# Two Binder Helices on a Methylation Subunit's N-Terminal Domain

The target is the N-terminal domain of a bacterial type I restriction-modification system subunit M.

Target sequence: MITSEEIKRRLWDGANNLRGTMDASRYKDYMLGLMFYKFLSDKTLQTFKETAGLPDEANVLEEYRKAHEEYGEELETMIQQVLGYHVTPDHLYQTWEEDIENGDFELSEVMDSLNAFERSIAATDDSGDFKGLFSSSVIDLTNTALGSDLNKRSKNIRDLIGLFADLNMVDLQNGDVLGMPTNI

Starting minibinder, 68 residues: MEDKEIDDRFEKVIDKLMDKVDKLYDLLKGEADNDDDTDADELLEIIGEIPDLFEEFFELFRERRRRR

Predicted starting complex, target first:
């Protein structure tokens, strides 16, 4: 369980790495969209953990990958019935994090993931409800607000993805952060 | 509960989310220069509120789905 002091330190360290590297225009839209997608991904893994009855010490991401290889669309349908959307293992925020660490990350992974998410919602005719949470700029990764060239854009989006990597949105929602001030 | 009322509630949640993201951006961009304990506590409060707003958004999404 991550502590509130560690969250503060990691966010400040991440912000310092971003300082001076990204123009201010549209940065807020990318933050909102990426935080929301982190929430979608964290919720997907938590839903799978609960549905599969996994113990607390399980590697949920690895078990989700194994289950998806075995069950495919049956698993996707089950997740979608609980959440109203689904995120396959290849499109998880956590998979972006792994690809960044391994040097395998490509910007198209973000676009592919968001497009797949939108398709999962469009099948239920509810895609309009999410329009306000995704910036059109997340789909347009050629936007110079992210950087003046491809290398800068890729670095800025990787840094932004990394900013939220240590933030488990479900743990925050449940108050599972040690040392979180309850009196503030 | 009509689609218009649900649409109004979605808009309010999105407005709150944008307000929180604006404050988060200002804290992160402004500023290593202002890294005293007060700013860090504000950062943590904002970060803790955002998932609750995302969940409220999903409750509205599930509410609309249940009515169809």
């Amino acid at each position: 369980m991550i502590t509130s002091e560690e969250i503060k330190r990691r966010l400040w360290d991440g912000a310092n790495n971003l300082r001076g590297t990204m123009d201010a225009s549209r940065y807020k839209d990318y933050m909102l969209g990426l935080m929301f997608y982190k929430f979608l991904s964290d919720k997907t893994l938590q839903t799978f953990k609960e549905t599969a009855g996994l113990p607390d010490e399980a590697n949920v991401l690895e078990e989700y990958r194994k289950a998806h290889e075995e069950y495919g669309e049956e698993l996707e349908t089950m997740i979608q019935q609980v959440l109203g959307y689904h995120v396959t293992p290849d499109h998880l925020y956590q998979t972006w994090e792994e690809d960044i660490e391994n040097g395998d990350f490509e910007l198209s992974e973000v676009m592919d993931s968001l497009n797949a998410f939108e398709r999962s919602i469009a099948a239920t005719d509810d895609s309009g409800d999410f329009k306000g949470l995704f910036s059109s700029s997340v789909i347009d990764l050629t936007n110079t607000a992210l950087g003046s060239d491809l290398n800068k854009r890729s670095k800025n989006i990787r840094d932004l993805i990394g900013l939220f990597a240590d933030l488990n949105m479900v743990d925050l929602q449940n108050g599972d952060v040690l040392g979180m001030p309850t009196n503030i | 509960m009509e689609d218009k009322e649900i649409d109004d509630r979605f808009e309010k949640v999105i407005d709150k989310l944008m307000d929180k993201v604006d404050k988060l951006y200002d804290l992160l961009k402004g500023e290593a220069d202002n890294d005293d304990d007060t700013d860090a506590d504000e950062l943590l409060e904002i970060i803790g509120e955002i998932p609750d707003l995302f969940e409220e958004f999903f409750e509205l999404f599930r509410e609309r789905r249940r009515r169809r």

Everything below, the interfaces and the binding effects alike, is computed from modelled structures; nothing has been measured.

## Where the two helices face the target

Say whether Y25F/F54W/F58L raises predicted binding in the starting design. Y25, on the binder's helix 1, packs against the target's Y27, K28 and M31. F54 and F58 sit on helix 2: F54 lies against L32, M35, F36 and F39, and F58 against F36, F39, L40, Y85 and F130.

It doesn't; the model expects plainly weaker binding, and the starting design remains the working design. F25 keeps its old neighbours and adds A24, W54 adds M169, and L58 loses F36. Since most contacts survive, they don't explain the drop. One possibility is that the bulkier W54 fits less well among the target's greasy side chains, but the three mutations can't be separated here.

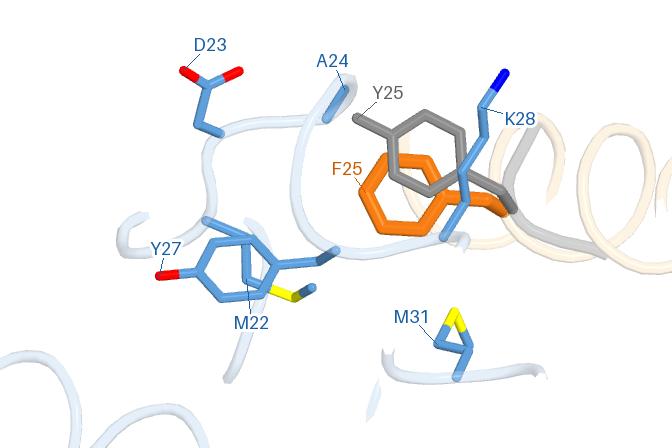
Close-up of Y25F, with the old side chain in gray, the new one in orange and the target's M22, D23, A24, Y27, K28 and M31 in blue. In every panel, a dashed line is a polar contact in that particular model; the discussion ignores those that don't recur across predictions.

Is the L24T/L28N/E55W/R68G variant predicted to bind the target more strongly? On helix 1, L24 packs on the target's M31 and M35, and L28 on A15. On helix 2, E55 forms a salt bridge with K43 and a hydrogen bond to Q173. R68, at the binder's very end, pairs with D126.

No, it appears to bind far more weakly, so the working design is unchanged. T24 keeps M31 but loses M35. N28 touches W12 and A15, and its backbone hydrogen-bonds to R19. W55 packs on F39 and K43 without the salt bridge or the bond to Q173, and G68 touches nothing steadily. The likely cost is less greasy contact on helix 1 and less charge pairing on helix 2, in shares that remain unknown.

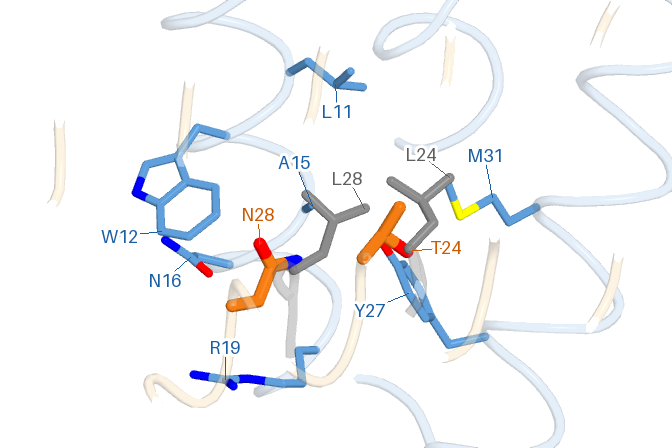
Close-up of L28N and L24T, with the target's L11, W12, A15, N16, R19, Y27 and M31.

Characterise the predicted binding outcome of A32V. A32 lies in the loop joining the two helices, where it only grazes the target's R19.

Unchanged binding, as far as the model can tell, and A32 stays. V32 has no steady contact with the target. Elsewhere, D41 on helix 2 loses its salt bridge with the target's K8, while L28 gains contact with L11. A side chain that hardly meets the target, before or after, probably has little to offer either way.

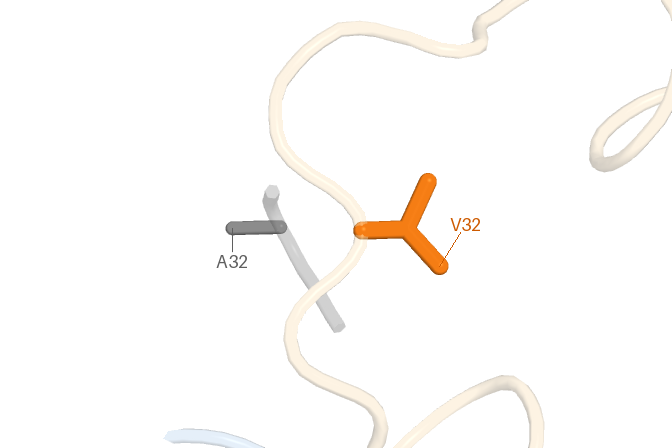
Close-up of A32V, the old binder laid onto the new pose, with no target residue close enough to be drawn.

## The end of helix 2, and the loop between the helices

Say whether R62Q raises predicted binding. R62 sits near the end of helix 2, and for all its length and charge it does little more than brush the target's V82.

It does, and by a large margin, so Q62 enters the working design. Its side chain now hydrogen-bonds to the backbone of the target's L83. Nearby, R65 gains hydrogen bonds to the backbone of Q81 and V82. As the only mutation made, R62Q earns the credit. The likely reason is that a neutral, polar side chain suits this stretch of exposed backbone better than a charge with no partner.

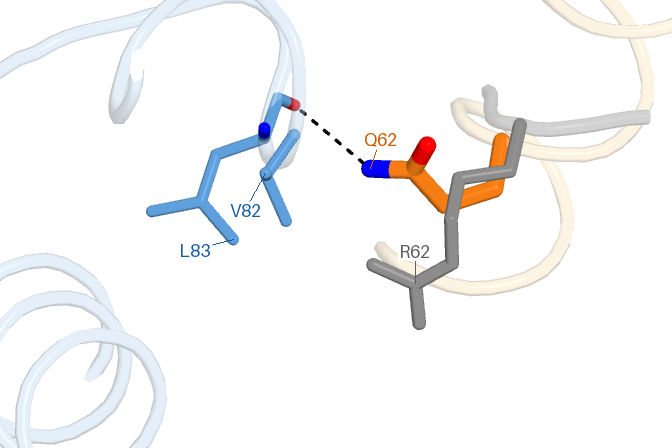
Close-up of R62Q, with the target's V82 and L83.

Is the K29M variant predicted to bind the target more strongly? K29 is near the end of helix 1, and its contact is made by its backbone, which hydrogen-bonds to the target's R19.

No, it appears comparable, and K29 is kept. M29 packs against A15, L18 and Y27, but neighbouring Y25 loses its side-chain hydrogen bond to the backbone of M22. The new greasy contact and the lost polar one may roughly cancel.

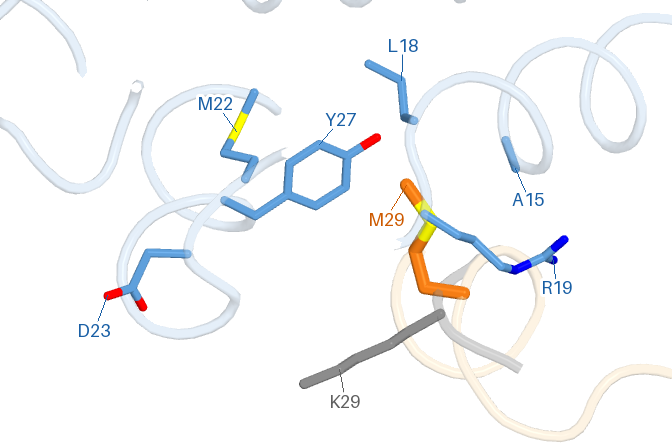
Close-up of K29M, with the target's A15, L18, R19, M22, D23 and Y27.

Characterise the predicted binding outcome of E31L/D35Y/A40M/F61Y. E31 and D35, both in the loop, have no steady contact with the target. A40, at the start of helix 2, packs on K8. F61, towards that helix's end, packs on G84, D126 and F130.

Improved binding is predicted, by a plain margin, and all four mutations are carried forward. L31 now packs on K8, L11 and W12. Y35 packs on K8 and W12, its side chain hydrogen-bonds to E5, and its backbone does so to K8. M40 stays on K8. Y61 keeps F61's neighbours and adds a side-chain hydrogen bond to the backbone of G84. The gain probably reflects two idle acidic residues giving way to side chains that touch the target, along with the new hydroxyl at 61, though no single mutation can claim it.

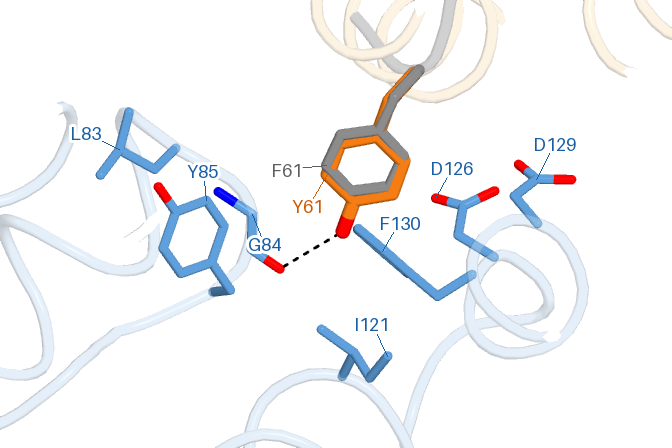
Close-up of F61Y, with the target's L83, G84, Y85, I121, D126, D129 and F130.

## The ends of both helices

Say whether K29M raises predicted binding now that the working design around it has changed. Here K29 makes no steady contact with the target.

It doesn't; predicted binding is flat again, and K29 stays. M29 packs on A15 and R19, while L28 beside it gives up its own contact with A15. The new side chain seems partly to replace a neighbour's contact rather than add to it.

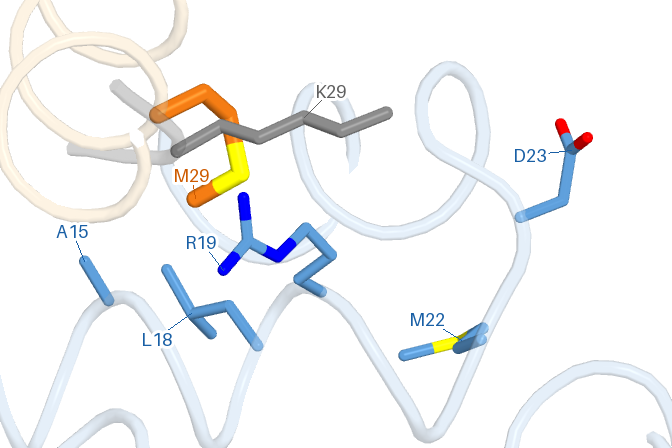
Close-up of K29M in the newer working design, with the target's A15, L18, R19, M22 and D23.

Is the F58L variant predicted to bind the target more strongly? This mutation appeared earlier alongside two others and now stands alone. F58, on helix 2, packs on the target's F39, K43 and L83.

No, it appears comparable, and F58 is retained. L58 holds F39 and K43 and exchanges L83 for Y85. One greasy side chain seems to serve about as well as the other. That makes F58L a less likely source of the loss in the first design, although the surroundings have changed since then.

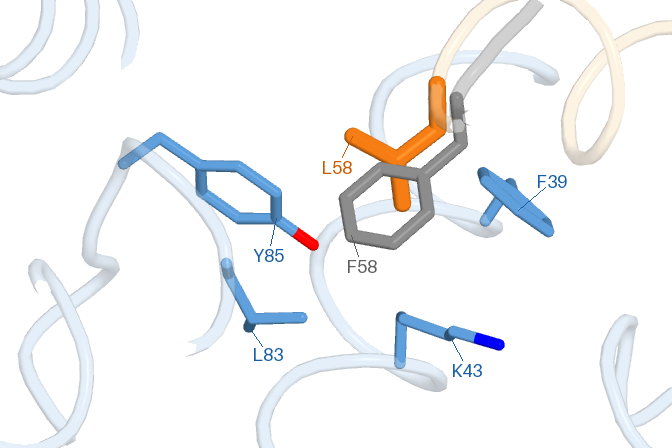
Close-up of F58L, with the target's F39, K43, L83 and Y85.

Characterise the predicted binding outcome of R68M. R68 is the binder's last residue, and it forms a salt bridge with the target's D126.

Unchanged binding is predicted, so R68 stays. M68 has no steady contact with the target, which means the salt bridge disappears at no visible cost. A charge pair at the exposed tip of a chain probably contributes little. By the same token, R68G is an unlikely main cause of the large loss seen when it came with three other mutations.

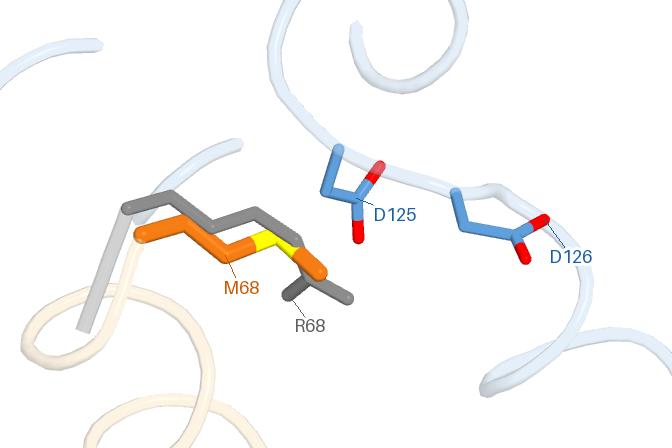
Close-up of R68M, with the target's D125 and D126.

## The middle of helix 2 and its neighbours

Say whether P51A/D52S/E55Q raises predicted binding. All three sit on helix 2. P51 grazes the target's F39 and D171, D52 touches nothing steadily, and E55 forms a salt bridge with K43.

It does, plainly, and the three mutations join the working design. A51 packs on M169, and S52 comes just within reach of Q173. Q55 gives up the salt bridge but hydrogen-bonds to both K43 and Q173. A neutral side chain that can serve two polar partners is a plausible contributor, but the three mutations arrive together and share the result.

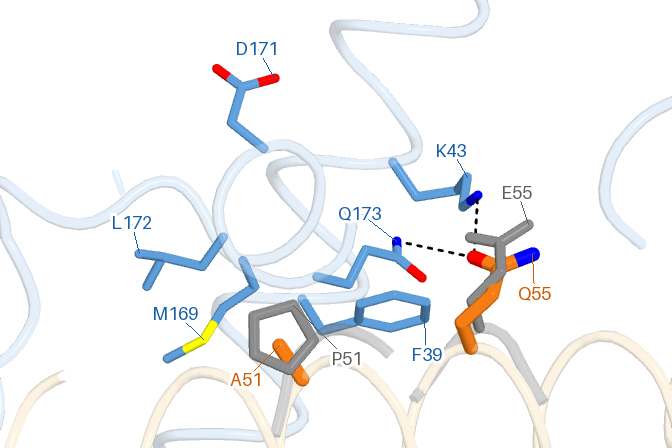
Close-up of E55Q and P51A, with the target's F39, K43, M169, D171, L172 and Q173.

Is the F10W/V21I/F57W variant predicted to bind the target more strongly? F10 and V21 are on helix 1, packing on D129 and on K28 and L32 respectively. F57, on helix 2, packs on F36, D129, F130 and L133.

No, it appears comparable, and the working design stands. W10 and I21 keep the same neighbours, and W57 loses only D129. Each mutation replaces a greasy side chain with a similar one, which probably explains why so little changes.

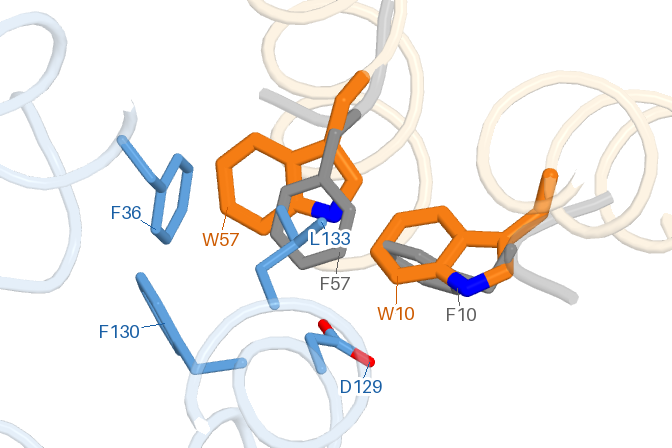
Close-up of F57W and F10W, with the target's F36, D129, F130 and L133.

Characterise the predicted binding outcome of L31D/F54V/R65N. In the loop, L31 packs on the target's W12, and its backbone hydrogen-bonds to R19. On helix 2, F54 packs on L32, M35, F36 and F39, while R65 packs on G84 and its side chain hydrogen-bonds to the backbone of Q81 and V82.

Severely impaired binding is predicted, so none of the three is kept. D31 has no steady contact, V54 reaches only F36 and F39, and N65 packs on T124 without the former hydrogen bonds. Every replacement gives up contacts its predecessor had, and the shorter V54 probably fills the greasy groove less well. How the loss divides among them is unknown.

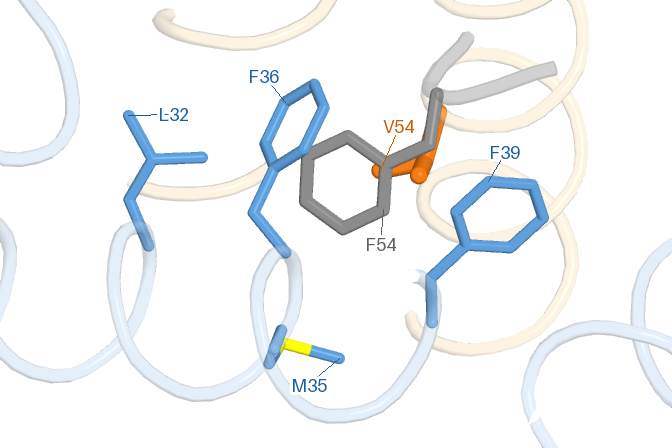
Close-up of F54V, with the target's L32, M35, F36 and F39.

## Along both helices

Say whether M18I/D41P/Q55M raises predicted binding. M18, on helix 1, packs on the target's L32. On helix 2, D41 forms a salt bridge with K8, and Q55 hydrogen-bonds to K43 and Q173.

It doesn't; predicted binding is flat, and the working design stays as it was. I18 barely reaches L32, P41 touches nothing steadily, and M55 packs on F39 and Q173. The greasy contact made by M55 may offset some of the lost polar ones. D41's salt bridge also vanished in the A32V design without a visible penalty, so it may matter little.

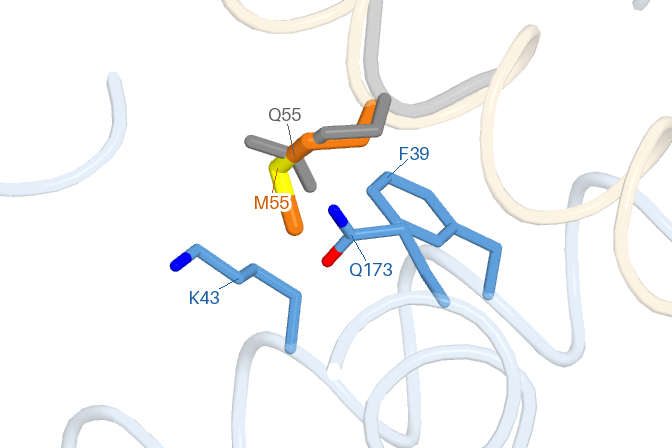
Close-up of Q55M, with the target's F39, K43 and Q173.

Is the F57A variant predicted to bind the target more strongly? F57, on helix 2, packs on the target's F36, D129, F130 and L133.

No, it appears comparable, and F57 remains. A57 only skims F130 and L133. Such a large cut in contact might be expected to cost something, and the contacts don't really explain why it doesn't. F10 does gain contact with F130, which may compensate in part.

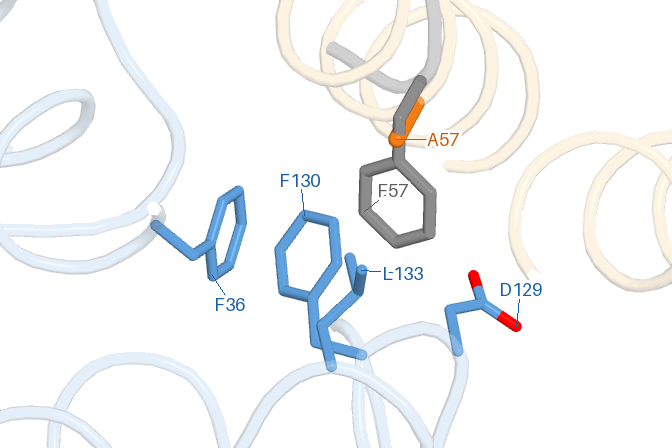
Close-up of F57A, with the target's F36, D129, F130 and L133.

Characterise the predicted binding outcome of L24Y/D41E/F54K. L24, on helix 1, packs on M31 and M35. On helix 2, D41 pairs with K8, and F54 packs on L32, M35, F36 and F39.

Severely impaired binding is predicted, and the working design is unchanged. The whole binder shifts in the model. Y24 moves to L11, L163 and L167, and E41 keeps the salt bridge with K8. K54 stays near M35, F36 and F39, hydrogen-bonds to N168 and pairs with D171. Even with those new partners, a charge placed among greasy side chains is a likely liability, though L24Y may share the blame.

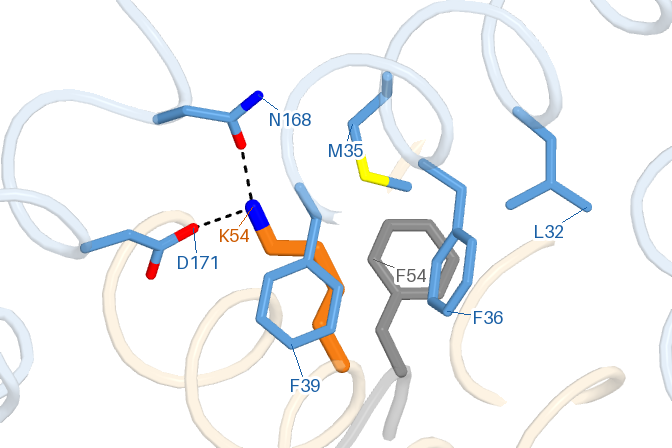
Close-up of F54K, with the target's L32, M35, F36, F39, N168 and D171.

Say whether F10W/Y61L/Q62M raises predicted binding. F10, on helix 1, packs on D129. Near the end of helix 2, Y61 packs on G84, D126 and F130 and hydrogen-bonds to the backbone of G84, while Q62 does the same to the backbone of L83.

It doesn't; it plainly lowers it, and all three mutations are dropped. W10 barely meets D129, L61 keeps only F130, and M62 just brushes L83 and G84. Both side-chain hydrogen bonds to the target's backbone are gone, which is the likeliest cause, since F10W was also part of a design whose predicted binding held steady.

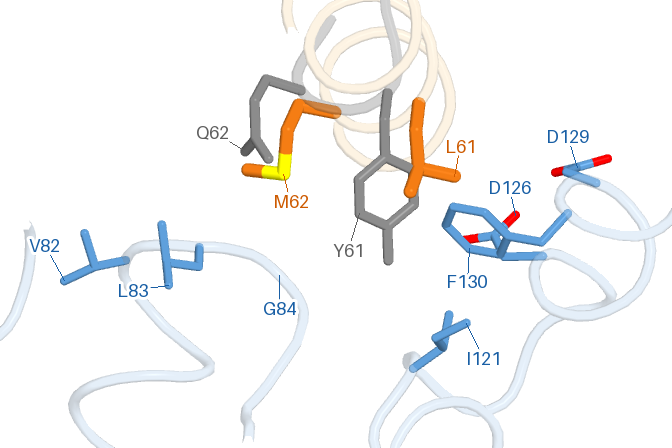
Close-up of Y61L and Q62M, with the target's V82, L83, G84, I121, D126, D129 and F130.

Is the L17F/I47V/Q62W variant predicted to bind the target more strongly? L17, on helix 1, barely touches L133. On helix 2, I47 packs on L11, M35, L167 and M169, and Q62 hydrogen-bonds to the backbone of L83.

No, it appears to bind far more weakly, and the working design stands. F17 packs on L32 and L133, V47 keeps only M35 and M169, and W62 packs on L83 and G84 without the hydrogen bond. Losing that bond probably hurts, as may the smaller V47, but the design doesn't separate them.

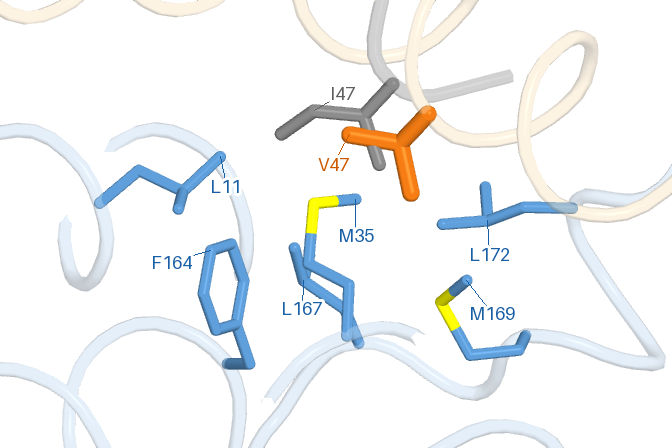
Close-up of I47V, with the target's L11, M35, F164, L167, M169 and L172.

## The whole interface

The best design overall is therefore the starting one plus R62Q, E31L/D35Y/A40M/F61Y and P51A/D52S/E55Q, and its predicted binding is far stronger than the start's.

Final design: MEDKEIDDRFEKVIDKLMDKVDKLYDLLKGLADNYDDTDMDELLEIIGEIASLFQEFFELYQERRRRR

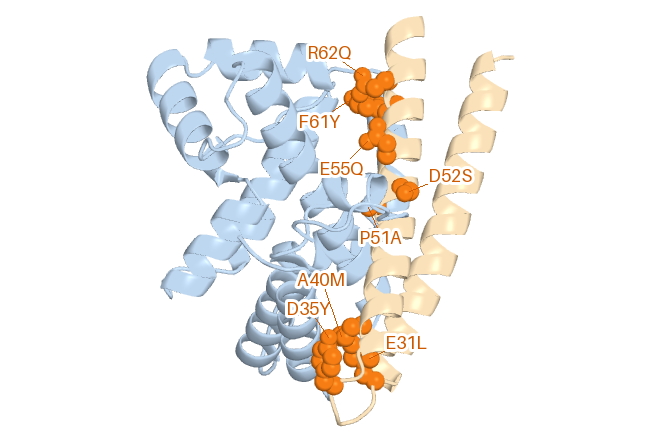
The whole final complex, target pale blue and binder pale orange, with the side chains that differ from the start as orange spheres.

What does this target want from a binder, as far as the predictions go? They favor keeping phenylalanine at 54, facing the target's L32, M35, F36 and F39. Tryptophan, valine and lysine there all appear in designs predicted to lose binding, though always in company. Leucine at 24 looks worth keeping for its greasy contact with M31 and M35, with the same caution.

At the end of helix 2, the predictions favor side chains that hydrogen-bond to the target's backbone from Q81 to G84. Glutamine at 62 has the firmest support, because it brings a large predicted gain on its own, and the mixed designs that replace it with methionine or tryptophan both lose. Tyrosine at 61 and arginine at 65 fit the same pattern, less certainly. At 55, glutamine can serve both K43 and Q173, yet methionine is tolerated in a mixed design.

In the loop, side chains that touch the target around K8 and W12, such as L31 and Y35, look better than acidic ones that touch nothing, though again only grouped mutations say so. Positions 29, 32, 57, 58 and 68 each accept the single change tried there, so they seem poor places to look for large gains. The things to avoid are, probably, a charge in the greasy groove and the loss of the polar contacts along Q81 to G84. Whether any of these designs really binds remains to be tested.